The target is a CheC-like protein domain-containing protein from Colwellia.

Target sequence: MPDKLTPLEIDALTEIFNIGIGRAARSLNQMVSQTVDLTIPEIEILPNNEAKQRLDFDTSMEISAVTQRFSGDFQGQALLMFSKDNGLQLVKLLLGNKIPIEDLSELEQDSLVEIGNVILNACFGTVINFLQASISIDMPEFIQGNLDQVFTYSSEYDWSLYIKVKFSLPSVDITGYISFIMDITSLEVFQESVRKFVYGITNAAHS

Starting minibinder sequence: SERQNIRQFEQIAARVRKYLAKNPGFPDAGETLARLEREFESGEVPPDDVIFQVRAVFFDLYRRIRQ

Computed backbone of the complex, before any changes:
Amino acid sequence: MPDKLTPLEIDALTEIFNIGIGRAARSLNQMVSQTVDLTIPEIEILPNNEAKQRLDFDTSMEISAVTQRFSGDFQGQALLMFSKDNGLQLVKLLLGNKIPIEDLSELEQDSLVEIGNVILNACFGTVINFLQASISIDMPEFIQGNLDQVFTYSSEYDWSLYIKVKFSLPSVDITGYISFIMDITSLEVFQESVRKFVYGITNAAHS
Amino acid sequence: SERQNIRQFEQIAARVRKYLAKNPGFPDAGETLARLEREFESGEVPPDDVIFQVRAVFFDLYRRIRQ
Repeated sequence: MPDKLTPLEIDALTEIFNIGIGRAARSLNQMVSQTVDLTIPEIEILPNNEAKQRLDFDTSMEISAVTQRFSGDFQGQALLMFSKDNGLQLVKLLLGNKIPIEDLSELEQDSLVEIGNVILNACFGTVINFLQASISIDMPEFIQGNLDQVFTYSSEYDWSLYIKVKFSLPSVDITGYISFIMDITSLEVFQESVRKFVYGITNAAHS
Repeated sequence: SERQNIRQFEQIAARVRKYLAKNPGFPDAGETLARLEREFESGEVPPDDVIFQVRAVFFDLYRRIRQ
């Protein structure tokens, strides 16, 4: 059974993600001219098959998602997810609050991919840089479907590190999620990188 | 990384070209893209700044197509 993250490791990881999420929120705010609220990241070690249960989507809901797989020092999947209705509303904001589009054409899907590219890379790029990790990130792709069709990550291991951030644009009632799922075999490398980050901050404060 | 920056740039530049080919009424966007391609190749401008500007070209083009 893998060791749990210590409270210090969770606090450090939360701080690293908060920095990246803050960059993503500023970028999204600029793109849609709306206030973006973010939750504190929820960080859990879960059985591989339980990650879907942590999302606020029922199994019948149609989801629009932008996803990127990654591999290297860590491997897994990053996702930006909205309900189909919220995805359509986000595209509407890019058009300046014009009449909603009934469905996502190729142009709207490409626009969501670019929004996801900005958000996911701001979050994950910050984490990679702080942890000095060597990661290959695949190109983002748009997926629309039910939760089983969108959330396709499968690890050969029993356990995954799951990170979830809910964000909202409250003035227009849009919500979405940023999720990262990593297999547990990356945990030891991840813990060591987090410890180096913590010790680097502590040492700089005493110099 | 440099490799990640190249892939991101190529993806967004290709996306702009795709919609310029489908919508020929925006030669200014084509000229701006060509300038940004030269800036990316020269390396004299930080890659993140160039990628950001190409992405801005895409969203401006999108809004104008949907007008």

All structures and binding outcomes here are computed predictions, and none has been checked by experiment.

## Variant 1: Y19->V

Binder Y19, on helix 1, lies against target L107 and D110, hydrogen bonding to D110 and the backbone of E106 and L107. The predicted affinity of Y19->V comes out behind that of the parent (the best design so far, here the starting one). The variant cannot be placed reliably on the target, perhaps because valine lacks tyrosine's reach and hydroxyl.

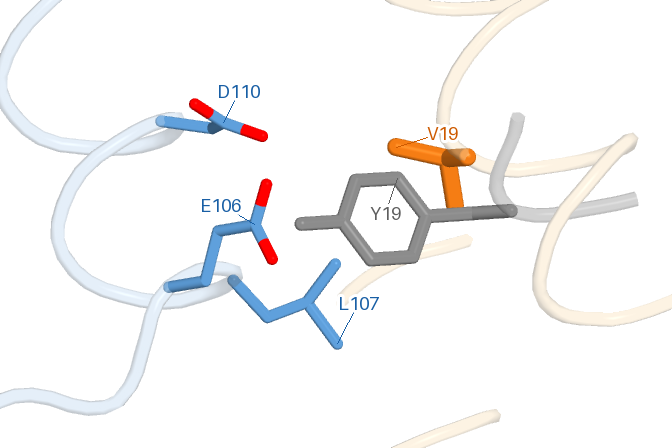
Y19->V, with the old side chain in gray, the new one in orange, and target E106, L107 and D110 in blue. Each close-up shows one of several predicted models, with close polar atoms joined by dashes; the text counts only contacts that most of the models share.

## Variant 2: R7->A

Binder R7, on helix 1, hydrogen bonds to the backbone of target I137. The binder bearing R7->A is predicted to engage the target about as tightly as the parent, which stays. Alanine makes no lasting contact, so that bond appears dispensable.

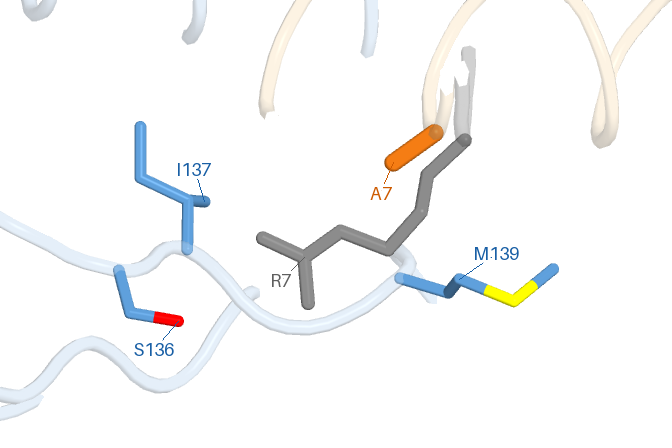
R7->A near target S136, I137 and M139.

## Variant 3: R55->K

Binder R55, on helix 3, forms a salt bridge with target E114 and touches V118. R55->K is a stronger predicted binder and becomes the parent. Lysine keeps those contacts, reaches target M31 and hydrogen bonds to N117. Binder F52 gains target S27 and M31, binder F59 trades target L94 and S111 for L95, and binder R63 loses a backbone bond. The slimmer cation may let the helix settle more favorably.

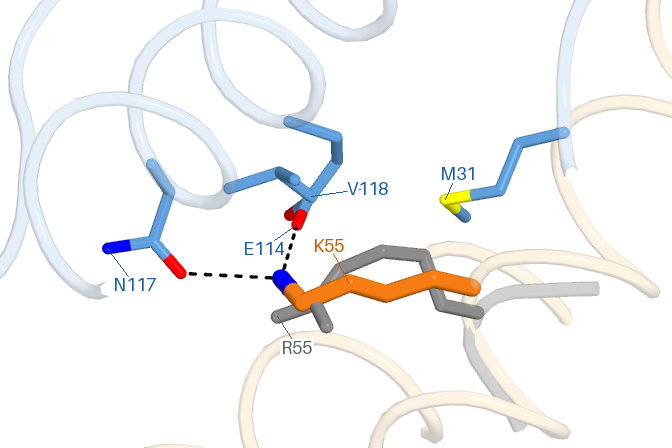
R55->K among target M31, E114, N117 and V118.

## Variant 4: R15->Y and P27->E

Binder R15, on helix 1, forms salt bridges with target D110 and E114, while binder P27, on helix 2, has no lasting contact. Together, R15->Y and P27->E seem to hurt predicted binding, and the parent stays. Tyrosine rests on target D110, V113 and E114 without the bridges, and the new glutamate stays off the interface. Binder F52 and K55 lose target M31. These losses may explain the drop, but neither swap can be blamed alone.

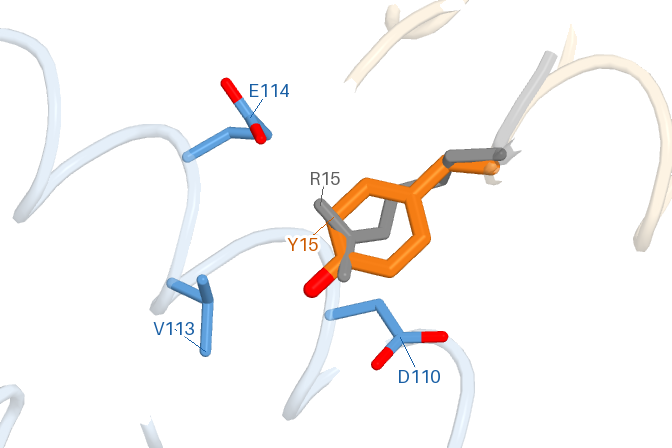
R15->Y beside target D110, V113 and E114.

## Variant 5: I12->V and R15->Y

On binder helix 1, I12 touches target E114, and R15 pairs with target D110 and E114. With I12->V and R15->Y, the predicted verdict is a large improvement, and both carry forward. Valine still meets target E114, tyrosine lies on D110, and binder Q11 gains a hydrogen bond to target E114. Since the same tyrosine fares worse in variant 4, the smaller valine may make room for its ring, though neither swap is tried alone.

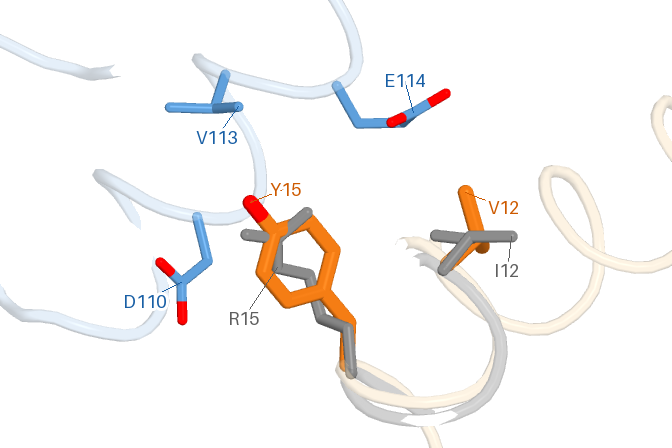
I12->V and R15->Y with target D110, V113 and E114.

## Variant 6: V12->L

Binder V12 sits against target E114. Set against the parent, the computed affinity of V12->L comes out far behind, and the swap is dropped. No dependable bound arrangement emerges. The longer leucine may crowd a tight spot near binder Y15.

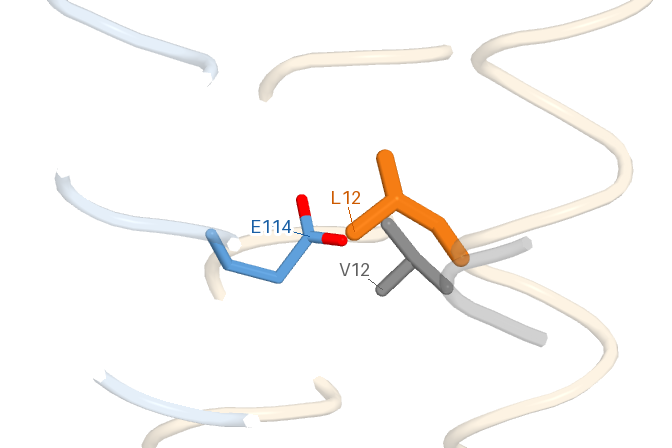
V12->L next to target E114.

## Variant 7: P27->E

Binder P27 has no persistent contact with the target. The binder bearing P27->E is expected to hold the target more tightly than the parent does, and replaces it. Glutamate also stays off the interface, so contacts do not explain the gain. An effect on helix 2 is possible, though the swap also appears in the weaker variant 4.

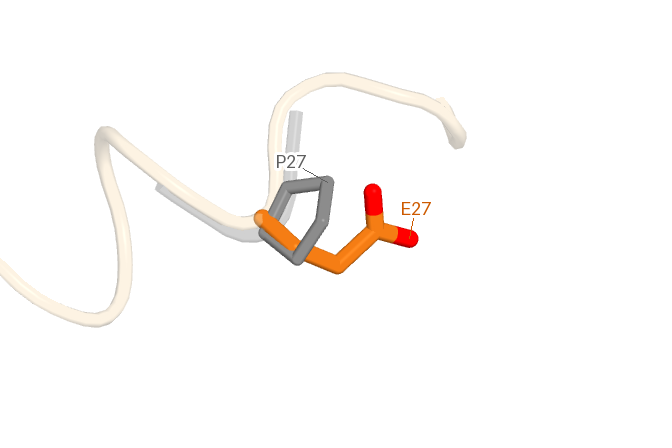
P27->E, with no target residue close enough to draw.

## Variant 8: R63->L

Binder R63, on helix 3, only grazes target M31, V32, L95 and G96. R63->L is a far weaker predicted binder than the parent and is discarded. Leucine settles on target L95 and G96, but binder Y62 trades target S111 for V91, and binder R66 loses its backbone bond to target K98. The added hydrophobic contact may pull the helix end out of position.

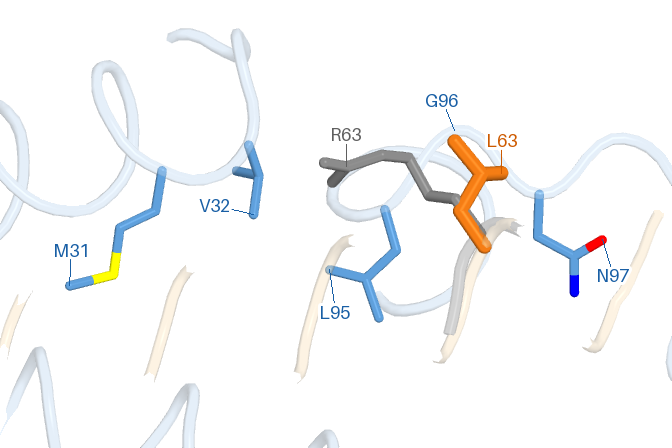
R63->L near target M31, V32, L95, G96 and N97.

## Variant 9: F59->I

Binder F59, on helix 3, covers a largely hydrophobic patch of target M31, V32, L95, E114 and I115. F59->I seems to hurt modelled binding badly, so the parent stays. Isoleucine keeps target M31 and I115 and adds S111 but misses the rest, and binder K18, Y19 and K55 also lose contacts. A short, branched side chain probably cannot span the patch as the ring does.

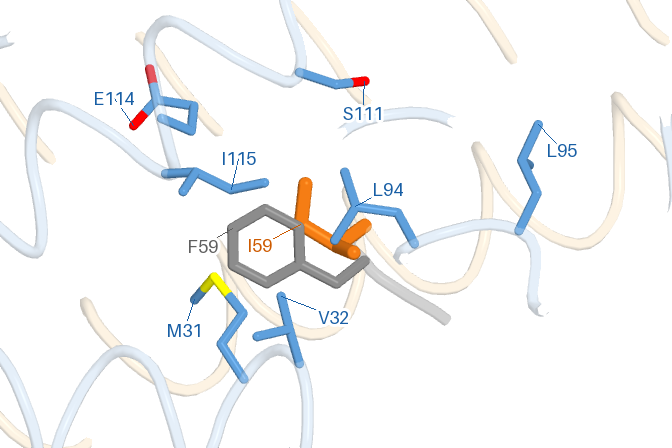
F59->I among target M31, V32, L95, S111, E114 and I115.

## Variant 10: Y15->K

Binder Y15 lies across target D110 and E114. If Y15->K is introduced, the prediction is severely impaired binding, so tyrosine stays. Lysine touches the same target residues, adding a salt bridge to E114 and a hydrogen bond to the D110 backbone, while binder K18 and F59 lose some packing. With binder V12 in place, a broad ring seems worth more here than a complementary charge.

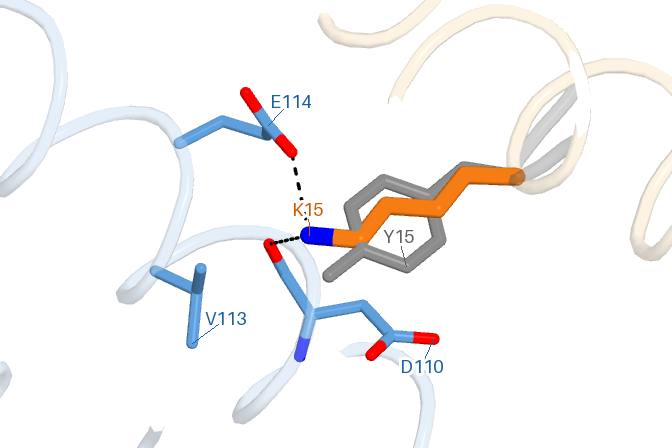
Y15->K beside target D110, V113 and E114.

## Variant 11: R66->L

Binder R66, at the end of helix 3, touches target N97 and L107, hydrogen bonds to S105, pairs with E108, and bonds backbone to backbone with K98. The predicted affinity of R66->L falls far behind the parent's, and the swap is dropped. Its placement on the target is uncertain. Leucine can supply neither the salt bridge nor the side-chain hydrogen bond, which likely matters.

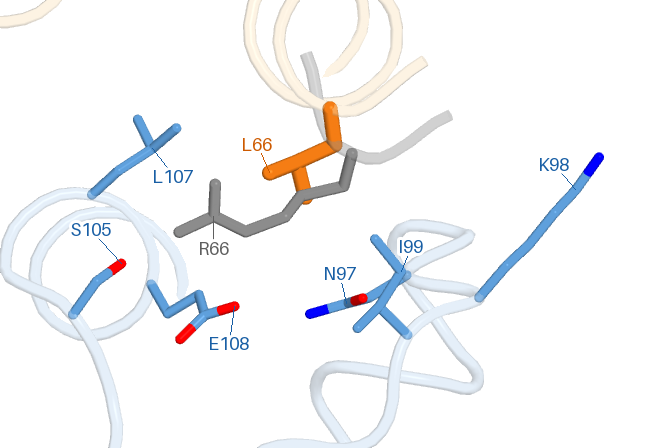
R66->L near target N97, K98, S105, L107 and E108.

## Variant 12: R66->Y

Binder R66 again starts out linking target E108 with loop residues N97, K98 and S105. The binder bearing R66->Y is predicted to engage far less tightly than the parent, which stays. There is no trustworthy model of this complex. Tyrosine offers bulk and a hydroxyl, so arginine's charge and flexible reach may be what both replacements lack.

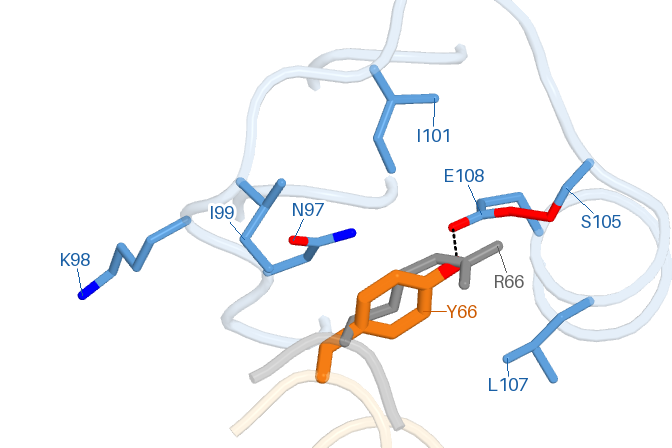
R66->Y near target N97, K98, I101, S105, L107 and E108.

## Variant 13: K55->V

Binder K55 leans on target M31 and forms a salt bridge with E114. K55->V is computed to be a much weaker binder than the parent and is not kept. Its bound position is unresolved. Arginine and lysine both reach target E114, which suggests that this site needs a long, positive side chain.

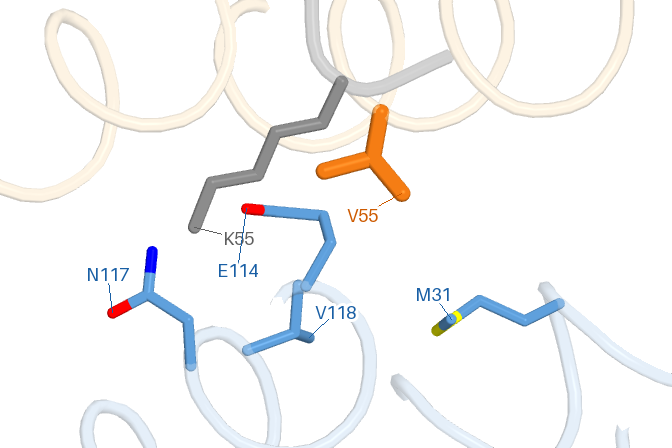
K55->V with target M31, E114, N117 and V118.

## Variant 14: N5->Q and D49->E

Binder N5, on helix 1, and D49, on helix 3, make no consistent target contact. Together, N5->Q and D49->E seem to hurt predicted binding, and neither carries forward. The new residues also stay clear, yet binder F59 loses target V32 and binder Y62 loses target S111. The effect looks indirect and cannot be assigned to either swap.

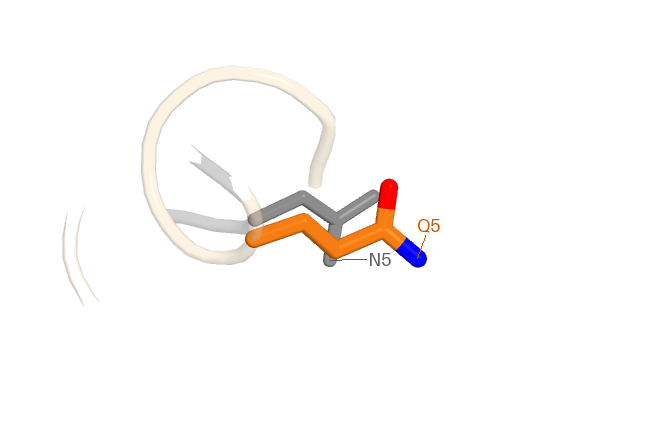
N5->Q, with no target residue near enough to show.

## Variant 15: Y15->A and F52->L

Binder Y15 covers target D110 and E114, and binder F52, on helix 3, rests on target Q30 and M31. With Y15->A and F52->L, the predicted verdict is a large impairment, and the parent stays. Neither new residue holds a contact, and binder V12 and K55 lose packing too. Lost aromatic surface is a plausible cause, but each ring's share is unknown.

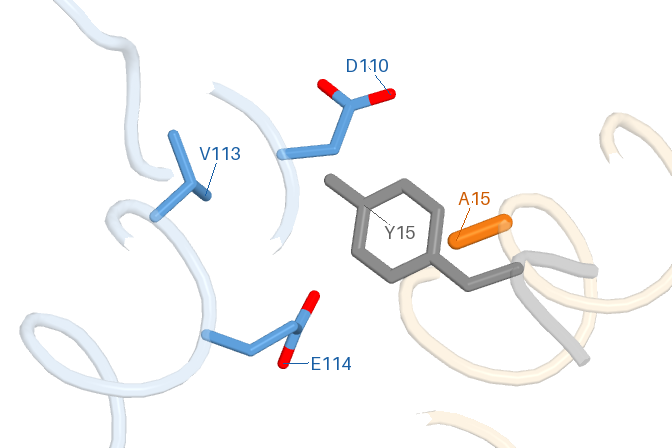
Y15->A facing target D110, V113 and E114.

## Variant 16: Q8->H

Binder Q8, on helix 1, brushes target N117 and N121. The modelled affinity of Q8->H comes out behind the parent's, so glutamine stays. Histidine hydrogen bonds to target E114, while binder K55 loses its salt bridge there and binder F59 loses target V32. The new bond may compete with a more valuable one.

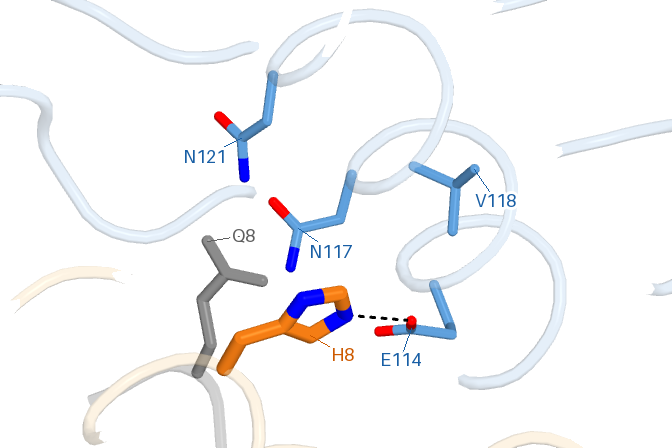
Q8->H near target E114, N117, V118 and N121.

## Variant 17: Q4->V

Binder Q4, on helix 1, makes only glancing contact with target I137. The binder bearing Q4->V is predicted to grip far less tightly than the parent and is discarded. Valine has no lasting contact, and binder F59 loses target V32. That hardly explains so large a drop, though valine's low helix propensity may contribute.

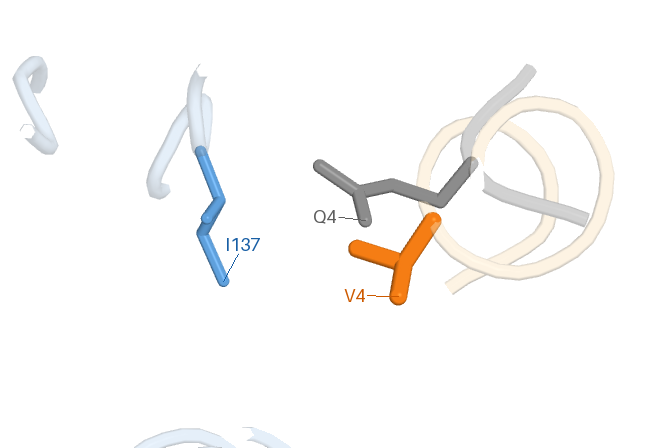
Q4->V near target I137.

## Final design

The best design is variant 7, which carries I12->V, R15->Y, P27->E and R55->K. It is predicted to bind far better than the starting design, and its interface is modelled with confidence.

Final sequence: SERQNIRQFEQVAAYVRKYLAKNPGFEDAGETLARLEREFESGEVPPDDVIFQVKAVFFDLYRRIRQ

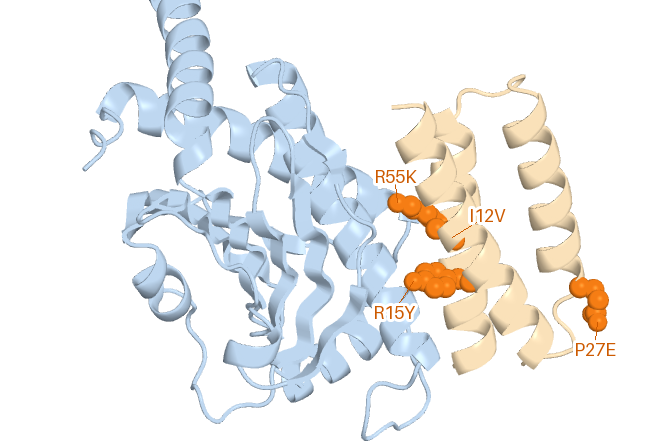
The final complex, with the target in pale blue, the binder in pale orange, and side chains that differ from the start as orange spheres.

## What this target wants

The predictions favor a binder whose helices 1 and 3 present aromatic rings flanked by positive charges. On helix 1, that means a small V12 beside Y15 over target D110 and E114, and Y19 bonding to the backbone of target E106 and L107. Binder K18 and K22, never varied, pair with target E106.

On helix 3, the models favor lysine at 55 for target E114, phenylalanine at 59 for the hydrophobic patch around target M31, L95 and I115, and arginine at 66 for target S105 and E108. Binder F52, F58 and Y62 add aromatic contact, though none is varied alone. Away from the interface, glutamate at 27 is favored once V12 and Y15 are present.

The predictions argue against leucine at binder position 12 or 63, against shrinking the rings at 19 and 59, and against removing the charge at 55 or 66. They also disfavor lysine at 15 and histidine at 8, even though both bond to target E114. Positions with little contact, such as binder Q4, cannot be assumed free to change.